Mutating a minibinder against a Mangrovibacterium META domain-containing protein

The target is a META domain-containing protein from Mangrovibacterium. Its modelled binding site combines a hydrophobic helix near the N-terminus, the basic loop before it, and a surface of strands and loops bearing nonpolar and charged side chains.

Target sequence: MKNRITKRFKLIIFLVAMLVSASCQKTEGPTEQIFQSWEVTGFVSIESITYAKSDDTPIILTLDAGNTYSLQLNTNSCGGDLLKISGLSIQFDRPTCTEACCDSPFAERVVELLPSVSMYKVEDNTLRLSITDWGFIECELVEN

Starting 75-residue binder: SILEEIAREVLKQNGFTVTSADVNPRRAKLEAKLNDEITVTITVFEARGIYYAFIGVQRGDEVKTLLTEIDVEEQ

Modelled complex:
């Protein structure tokens, strides 16, 4: 197996050139497509083992154009403000949740991670919520 | 590691000079400079057979960050 790396990094080169040559970092408004309901399906993390859902209960994140969000867990419901949202950036205020027993470890991890999200990307029916230097939360569009 | 090789190649192709590296089996995190004003941090990791990079570029107080997938093809 050859270890020669002659790569197609043109997307990365393009992004770097944009930041260097044009300080027009100002982003457009957020993609309207994100203001829907999304099922949280898993995580991808540098820190080792990806956290897998262990049950069938859908964990539903709903983003509202009024700059609020809600999060339906196994038992509890949470909500809060979107402190920032633009074409690439998103920031969740710490969720306020009801305190009934019991949500799954997966659901509790979602609540714990959400304030650390800083970026998002929508591609087809998939939403990624990125946490710098950690990984991302995977979401799928809830079908109508 | 392949992660560090990828990170170094990306930085080299864009004219950055690496200033520090923090590498372990799960990810390679490198810092680099283009000039006195512009710095970059890249963190490369692999999950499910896909290479990802967190790229943060900073100029003064202005920071832009991105997560992207990296195409790595054998020649």
């Amino acid at each position: 197996m050859k270890n020669r790396i002659t790569k197609r990094f043109k997307l990365i080169i393009f992004l770097v050139a944009m930041l260097v040559s044009a300080s027009c970092q100002k982003t457009e408004g957020p993609t309207e497509q994100i203001f829907q309901s999304w099922e949280v399906t898993g995580f991808v993390s540098i820190e080792s083992i990806t956290y897998a859902k262990s049950d069938d209960t859908p964990i539903i994140l709903t983003l509202d154009a009024g700059n609020t969000y809600s999060l339906q867990l196994n038992t509890n419901s949470c909500g809060g403000d979107l402190l920032k949202i633009s074409g690439l950036s998103i920031q969740f205020d710490r969720p306020t949740c009801t305190e009934a027993c019991c949500d799954s470890p997966f659901a509790e991890r979602v609540v714990e991670l959400l304030p650390s999200v800083s970026m998002y990307k929508v591609e087809d029916n998939t939403l990624r919520l990125s946490i710098t230097d950690w990984g991302f939360i995977e979401c799928e569009l809830v079908e109508n | 590691s392949i992660l560090e090789e990828i990170a170094r190649e990306v930085l080299k192709q864009n004219g950055f000079t690496v200033t520090s590296a923090d590498v372990n089996p799960r990810r390679a995190k490198l810092e680099a400079k283009l000039n006195d004003e512009i710095t970059v941090t890249i963190t490369v990791f692999e999950a499910r057979g896909i290479y990802y990079a967190f790229i943060g570029v900073q100029r003064g107080d202005e920071v832009k960050t991105l997560l992207t997938e990296i195409d790595v093809e054998e020649q």

All structures and binding effects described here are computed, and none has been measured. Each variant is compared with its parent, the best design so far, and mutations are discarded unless the variant becomes the new parent. Mutated residues always belong to the binder.

The first mutation, p.Phe54Tyr, alters a strand 4 ring that rests against target Ile131, Thr132, Asp133 and Gly135. The variant ranks far lower. No reliable binding pose emerges, possibly because the site cannot accommodate the added hydroxyl.

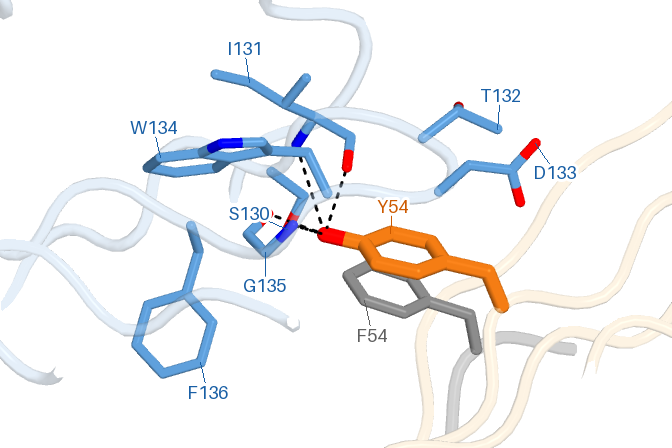
Binder p.Phe54Tyr beside target Ser130 to Phe136, with the old side chain gray, the new one orange and target residues blue. Only one of the repeated predictions is pictured each time, with dashes for its possible hydrogen bonds; only those that persist from model to model count as bonds in the text.

In a binder loop, p.Arg26Tyr replaces an arginine touching target Ile46 and Ser48. Predicted binding is essentially unchanged. Tyrosine keeps only the Ile46 contact, and gains elsewhere, including binder Phe54 against that same isoleucine, may compensate.

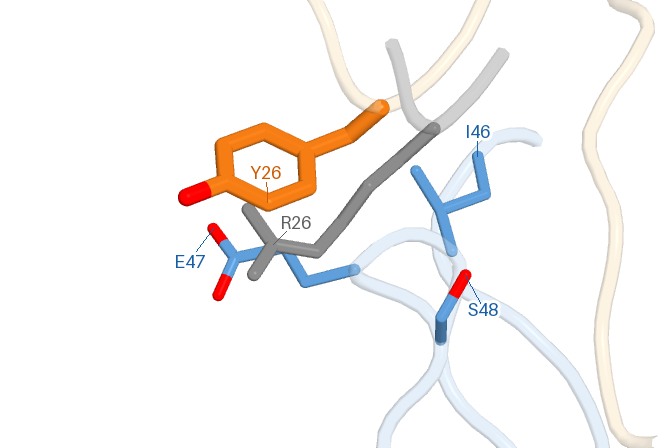
Binder p.Arg26Tyr with target Ile46, Glu47 and Ser48.

With p.Phe54His, the ring lying on the target's Ile131 to Gly135 segment changes again. The calculation strongly disfavors it. The binder cannot be placed with confidence, suggesting that a smaller, polar ring substitutes poorly for phenylalanine.

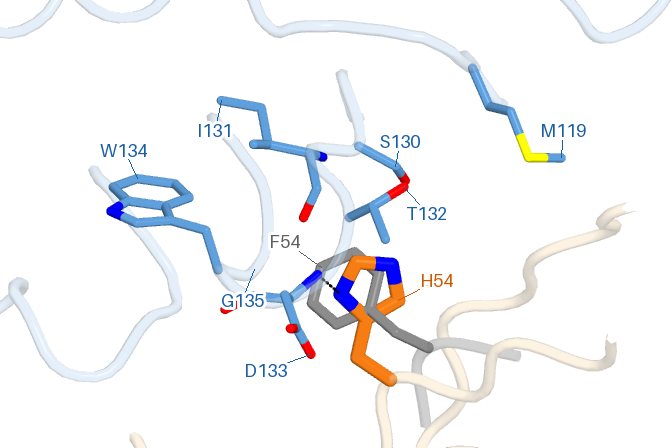
Binder p.Phe54His with target Met119 and Ser130 to Gly135.

On helix 1, p.Gln13Arg replaces a glutamine that leans on target Phe9. This variant ranks higher and becomes the parent. Arginine touches the same phenylalanine, so the contacts do not explain the gain.

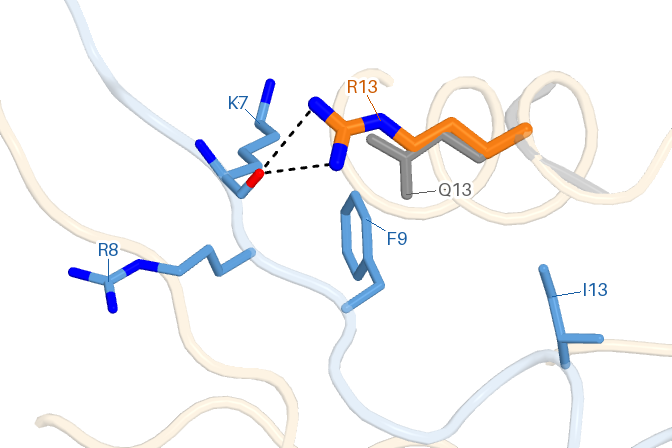
Binder p.Gln13Arg with target Lys7, Arg8, Phe9 and Ile13.

The mutation p.Phe45Trp enlarges a strand 3 ring in contact with target Ser45 and Ile46. Predicted binding is weaker. Tryptophan keeps both neighbors and reaches target Gly135, so the contacts offer no clear reason for the setback in this parent.

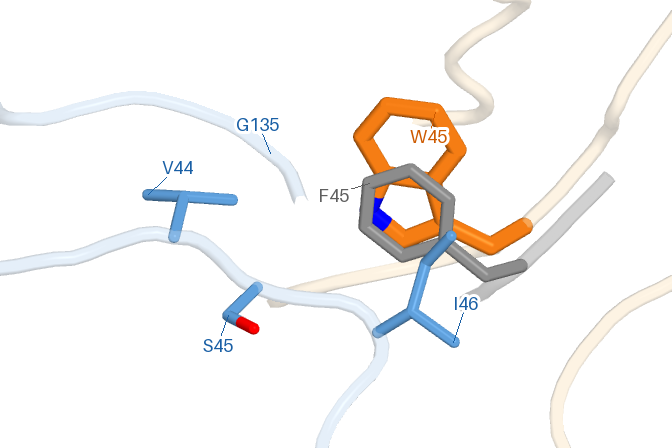
Binder p.Phe45Trp with target Val44, Ser45, Ile46 and Gly135.

On strand 2, p.Arg27Met removes an arginine lying against target Ile46. The modelled interface deteriorates sharply. Methionine only grazes target Ile46 and Asp133; arginine may supply both better packing and a positive charge near the aspartate.

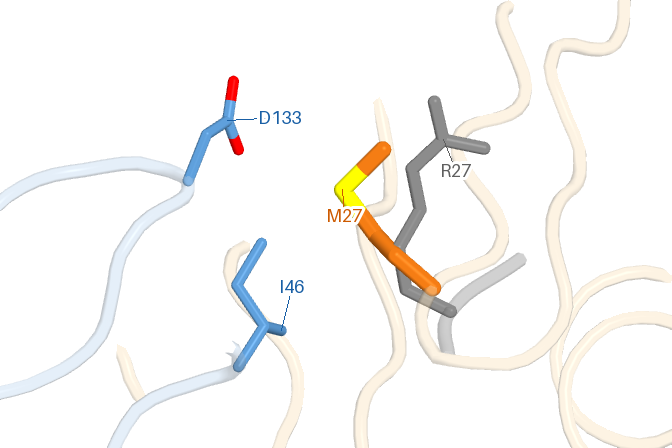
Binder p.Arg27Met with target Ile46 and Asp133.

Two mutations come together in p.Glu5Phe, on helix 1, and p.Glu69Lys, on strand 5. The glutamates form salt bridges with target Lys7 and Arg128, respectively. The pair is computed to be highly unfavorable. Phe5 meets target Ile5, Lys69 merely brushes target Leu11 and Arg128, and binder Arg26 loses its packing. Lost charge pairing is a likely cause, though neither mutation is tested alone.

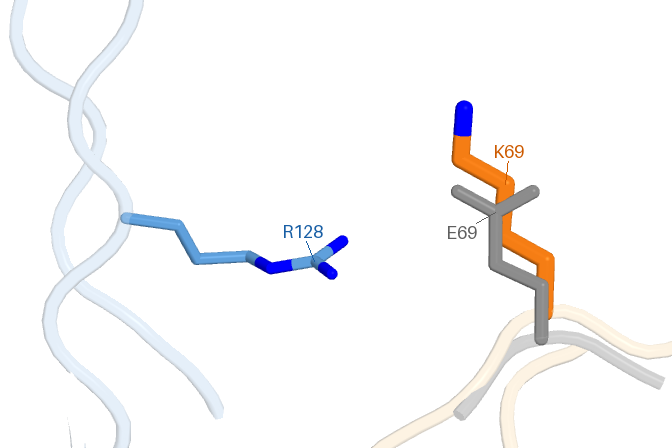
Binder p.Glu69Lys with target Arg128.

In p.Ile6Phe, an aromatic ring replaces a helix 1 isoleucine that touches target Lys7. Predicted binding is much weaker. No dependable pose results, perhaps because the ring is too bulky for this position.

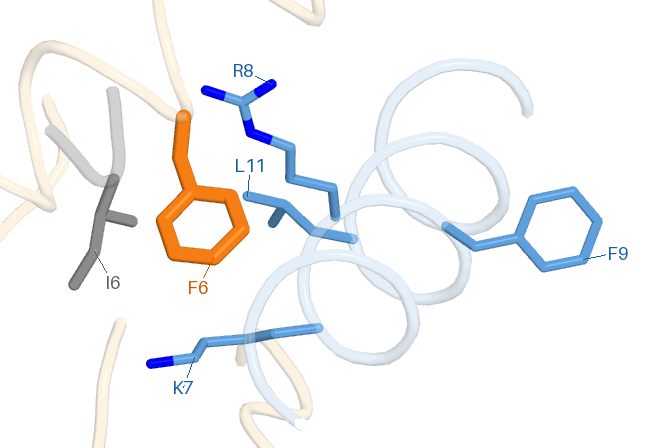
Binder p.Ile6Phe with target Lys7, Arg8, Phe9 and Leu11.

On strand 3, p.Thr43Tyr changes a threonine that nestles against target Asp133 and hydrogen-bonds to it. The variant ranks far below the parent. Its placement is uncertain, but tyrosine carries its hydroxyl much farther from the backbone and probably cannot reproduce that bond.

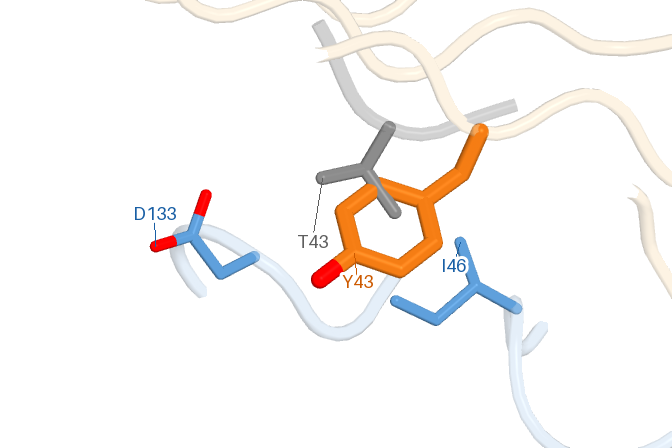
Binder p.Thr43Tyr with target Ile46 and Asp133.

The strand 4 mutation p.Arg59Trp replaces a residue that only skims target Val20 and Ala22. It is disfavored by the calculation. Tryptophan hardly reaches Val20, and binder Arg13 loses its packing against target Phe9. The large ring apparently finds little surface to cover.

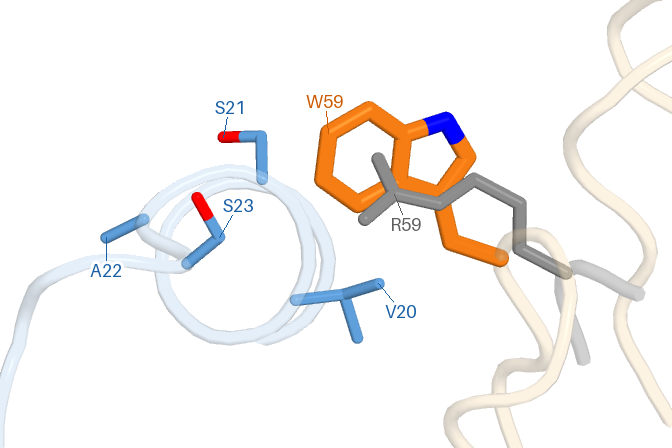
Binder p.Arg59Trp with target Val20 to Ser23.

With p.Phe54Leu, an aliphatic side chain replaces the ring contacting target Met119, Ile131, Thr132, Asp133 and Gly135. The modelled interface deteriorates greatly. There is no trustworthy pose, as with tyrosine and histidine, which suggests that this site needs phenylalanine's flat shape as well as its hydrophobicity.

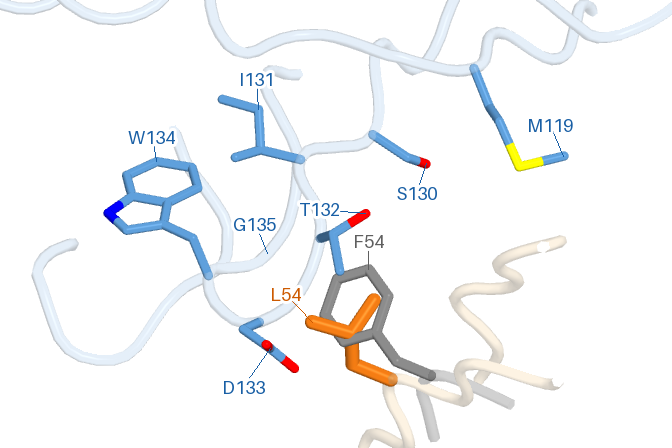
Binder p.Phe54Leu with target Met119 and Ser130 to Gly135.

The charge reversal p.Arg26Glu affects an arginine that hydrogen-bonds to the backbone of target Ile46 and Glu47 and rests on Ile46 and Ser48. It is computed to be very unfavorable. No convincing complex forms. Since neutral tyrosine is tolerated here, repulsion from target Glu47 is a likelier cause than the loss of arginine alone.

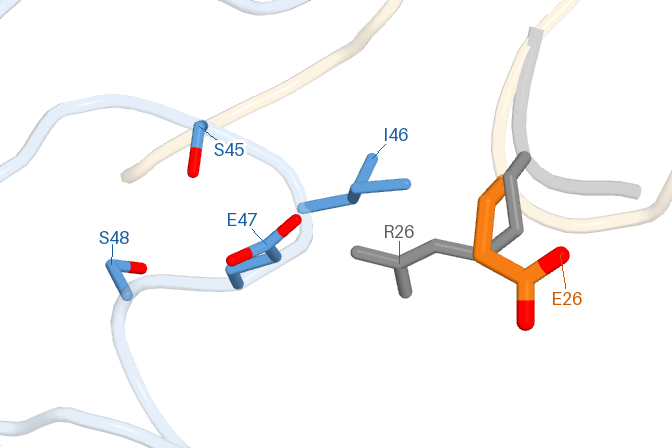
Binder p.Arg26Glu with target Ser45 to Ser48.

On strand 5, p.Thr65Gln and p.Leu67Phe alter residues touching target Met119 and Phe136, respectively. The modelled interface improves, and both mutations join Arg13 in the new parent. Gln65 stays on Met119, while Phe67 spreads across target Met119, Arg128, Ser130 and Phe136. That broader packing plausibly helps, but the two contributions cannot be separated.

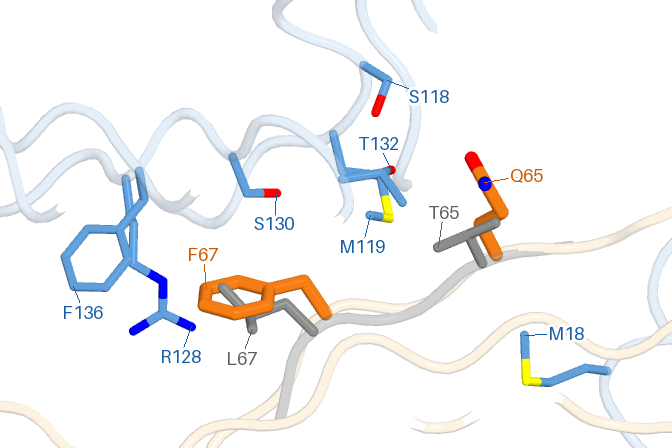
Binder p.Thr65Gln and p.Leu67Phe with target Met119, Arg128, Ser130 and Phe136.

The next variant combines p.Phe16His, at a loop residue touching target Leu15, with p.Gln65Phe, at the glutamine on target Met119. It ranks much lower. His16 makes no stable target contact, whereas Phe65 meets target Met119 and Thr132. Losing nonpolar contact with the target helix may be responsible, although either mutation could contribute.

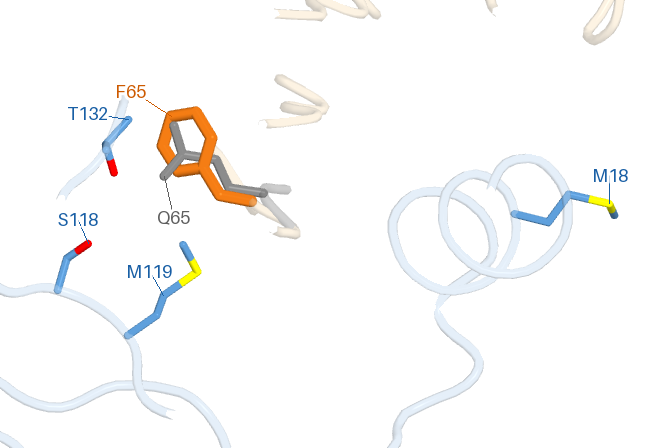
Binder p.Gln65Phe with target Met18, Ser118, Met119 and Thr132.

The reversion p.Arg13Gln removes an arginine that now touches target Phe9 and Leu11 and hydrogen-bonds to the Phe9 backbone. The variant ranks about level with the parent, which keeps Arg13. Glutamine still lies against Phe9, so arginine's additional contacts seem to matter little in this background.

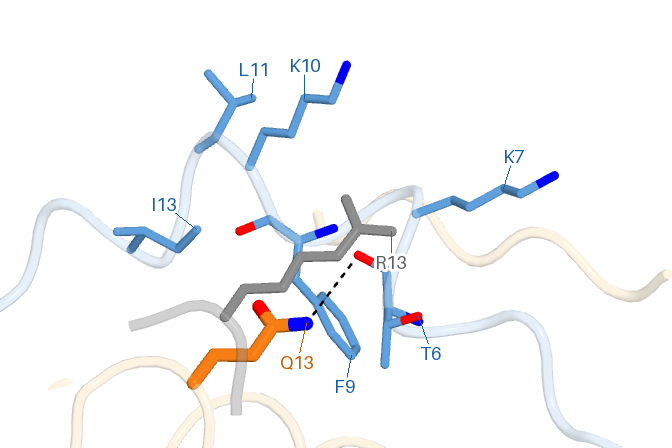
Binder p.Arg13Gln with target Lys7, Phe9 and Leu11.

In the binder's loops, p.Arg48Tyr is paired with p.Glu73Arg. Arg48 forms a salt bridge with target Glu138, while Glu73 pairs with target Arg8 and Lys10 and shares a backbone hydrogen bond with Arg8. Predicted binding is far weaker. The pose is unresolved; removing salt bridges and putting arginine beside a basic loop could both contribute.

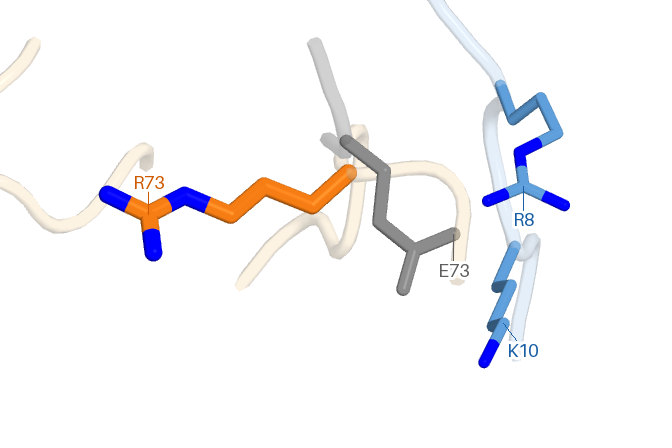
Binder p.Glu73Arg, with the variant overlaid on the parent's pose, beside target Arg8 and Lys10.

Another pair, p.Arg13Tyr and p.Phe45Tyr, changes the arginine on target Phe9 and Leu11 and the ring on target Ile46. The combination is heavily disfavored by the calculation. Without a reliable pose or either single mutant, the cause remains unclear.

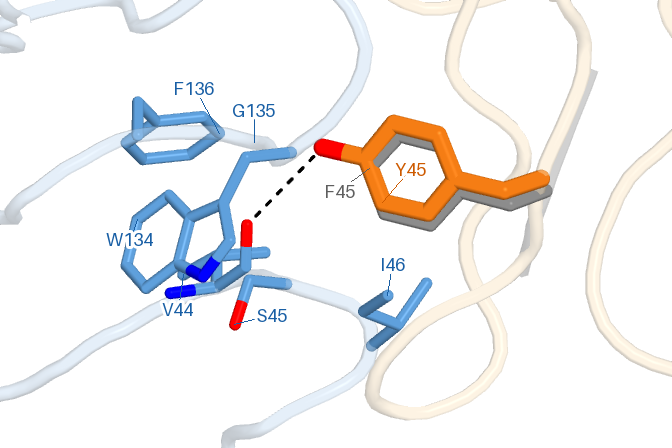
Binder p.Phe45Tyr with target Val44 to Ile46 and Trp134 to Phe136.

The mutation p.Phe45Trp now enters the parent carrying Gln65 and Phe67, where Phe45 touches only target Ile46. Predicted binding is stronger, and the mutation is kept. Tryptophan spans target Val44, Ser45, Ile46, Gly135 and Phe136, bridging two stretches of the chain. The same mutation ranks lower without the strand 5 changes, so these may shift how the binder sits and let the larger ring fit.

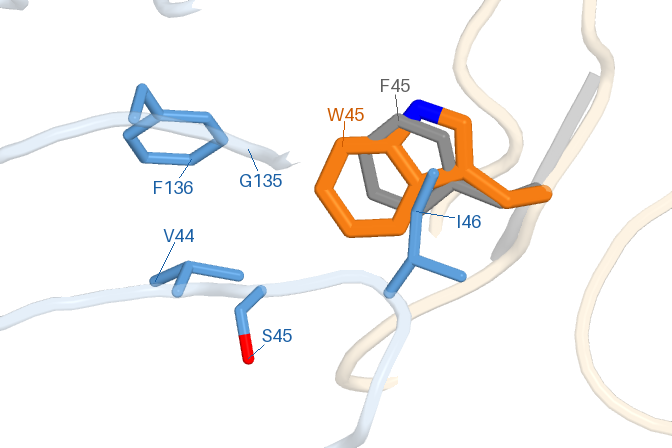
Binder p.Phe45Trp with target Val44 to Ile46, Gly135 and Phe136.

This variant is the best overall. It carries p.Gln13Arg, p.Phe45Trp, p.Thr65Gln and p.Leu67Phe, ranks far higher than the starting design, and has a confidently predicted interface.

Final binder: SILEEIAREVLKRNGFTVTSADVNPRRAKLEAKLNDEITVTITVWEARGIYYAFIGVQRGDEVKQLFTEIDVEEQ

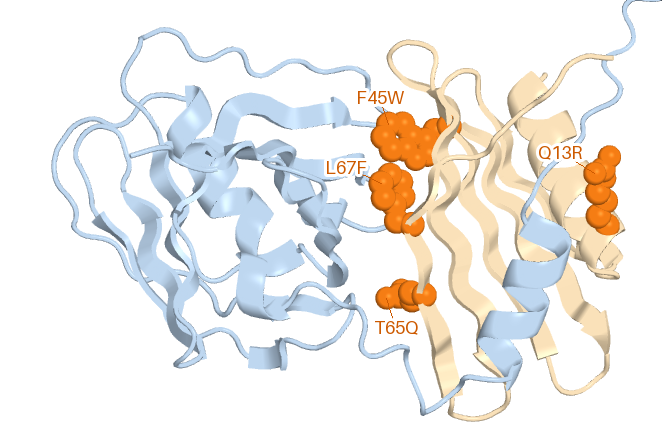
The final complex, with the target pale blue, the binder pale orange and side chains that differ from the start as orange spheres.

Against this target, the predictions favor an aromatic core on the binder's strands. Phe54 lies on target Ile131 to Gly135, where tyrosine, histidine and leucine are all strongly disfavored. Phe67, introduced with Gln65, covers the target surface around Met119 and Phe136. Trp45 links target Ile46 and Phe136, but is favored only with that pair present.

Around this core, the predictions favor keeping matched polar partners: binder Thr43 with target Asp133, and binder Arg27 by target Ile46. Evidence from double mutants also supports binder Arg48 opposite target Glu138, binder Glu69 opposite target Arg128, acidic residues near the target's basic loop, and a nonpolar residue at binder position 16. Binder position 13 accepts arginine or glutamine, and position 26 arginine or tyrosine. The calculations argue against an acid at position 26, large rings at positions 6, 43 and 59, and charge reversals at existing salt bridges.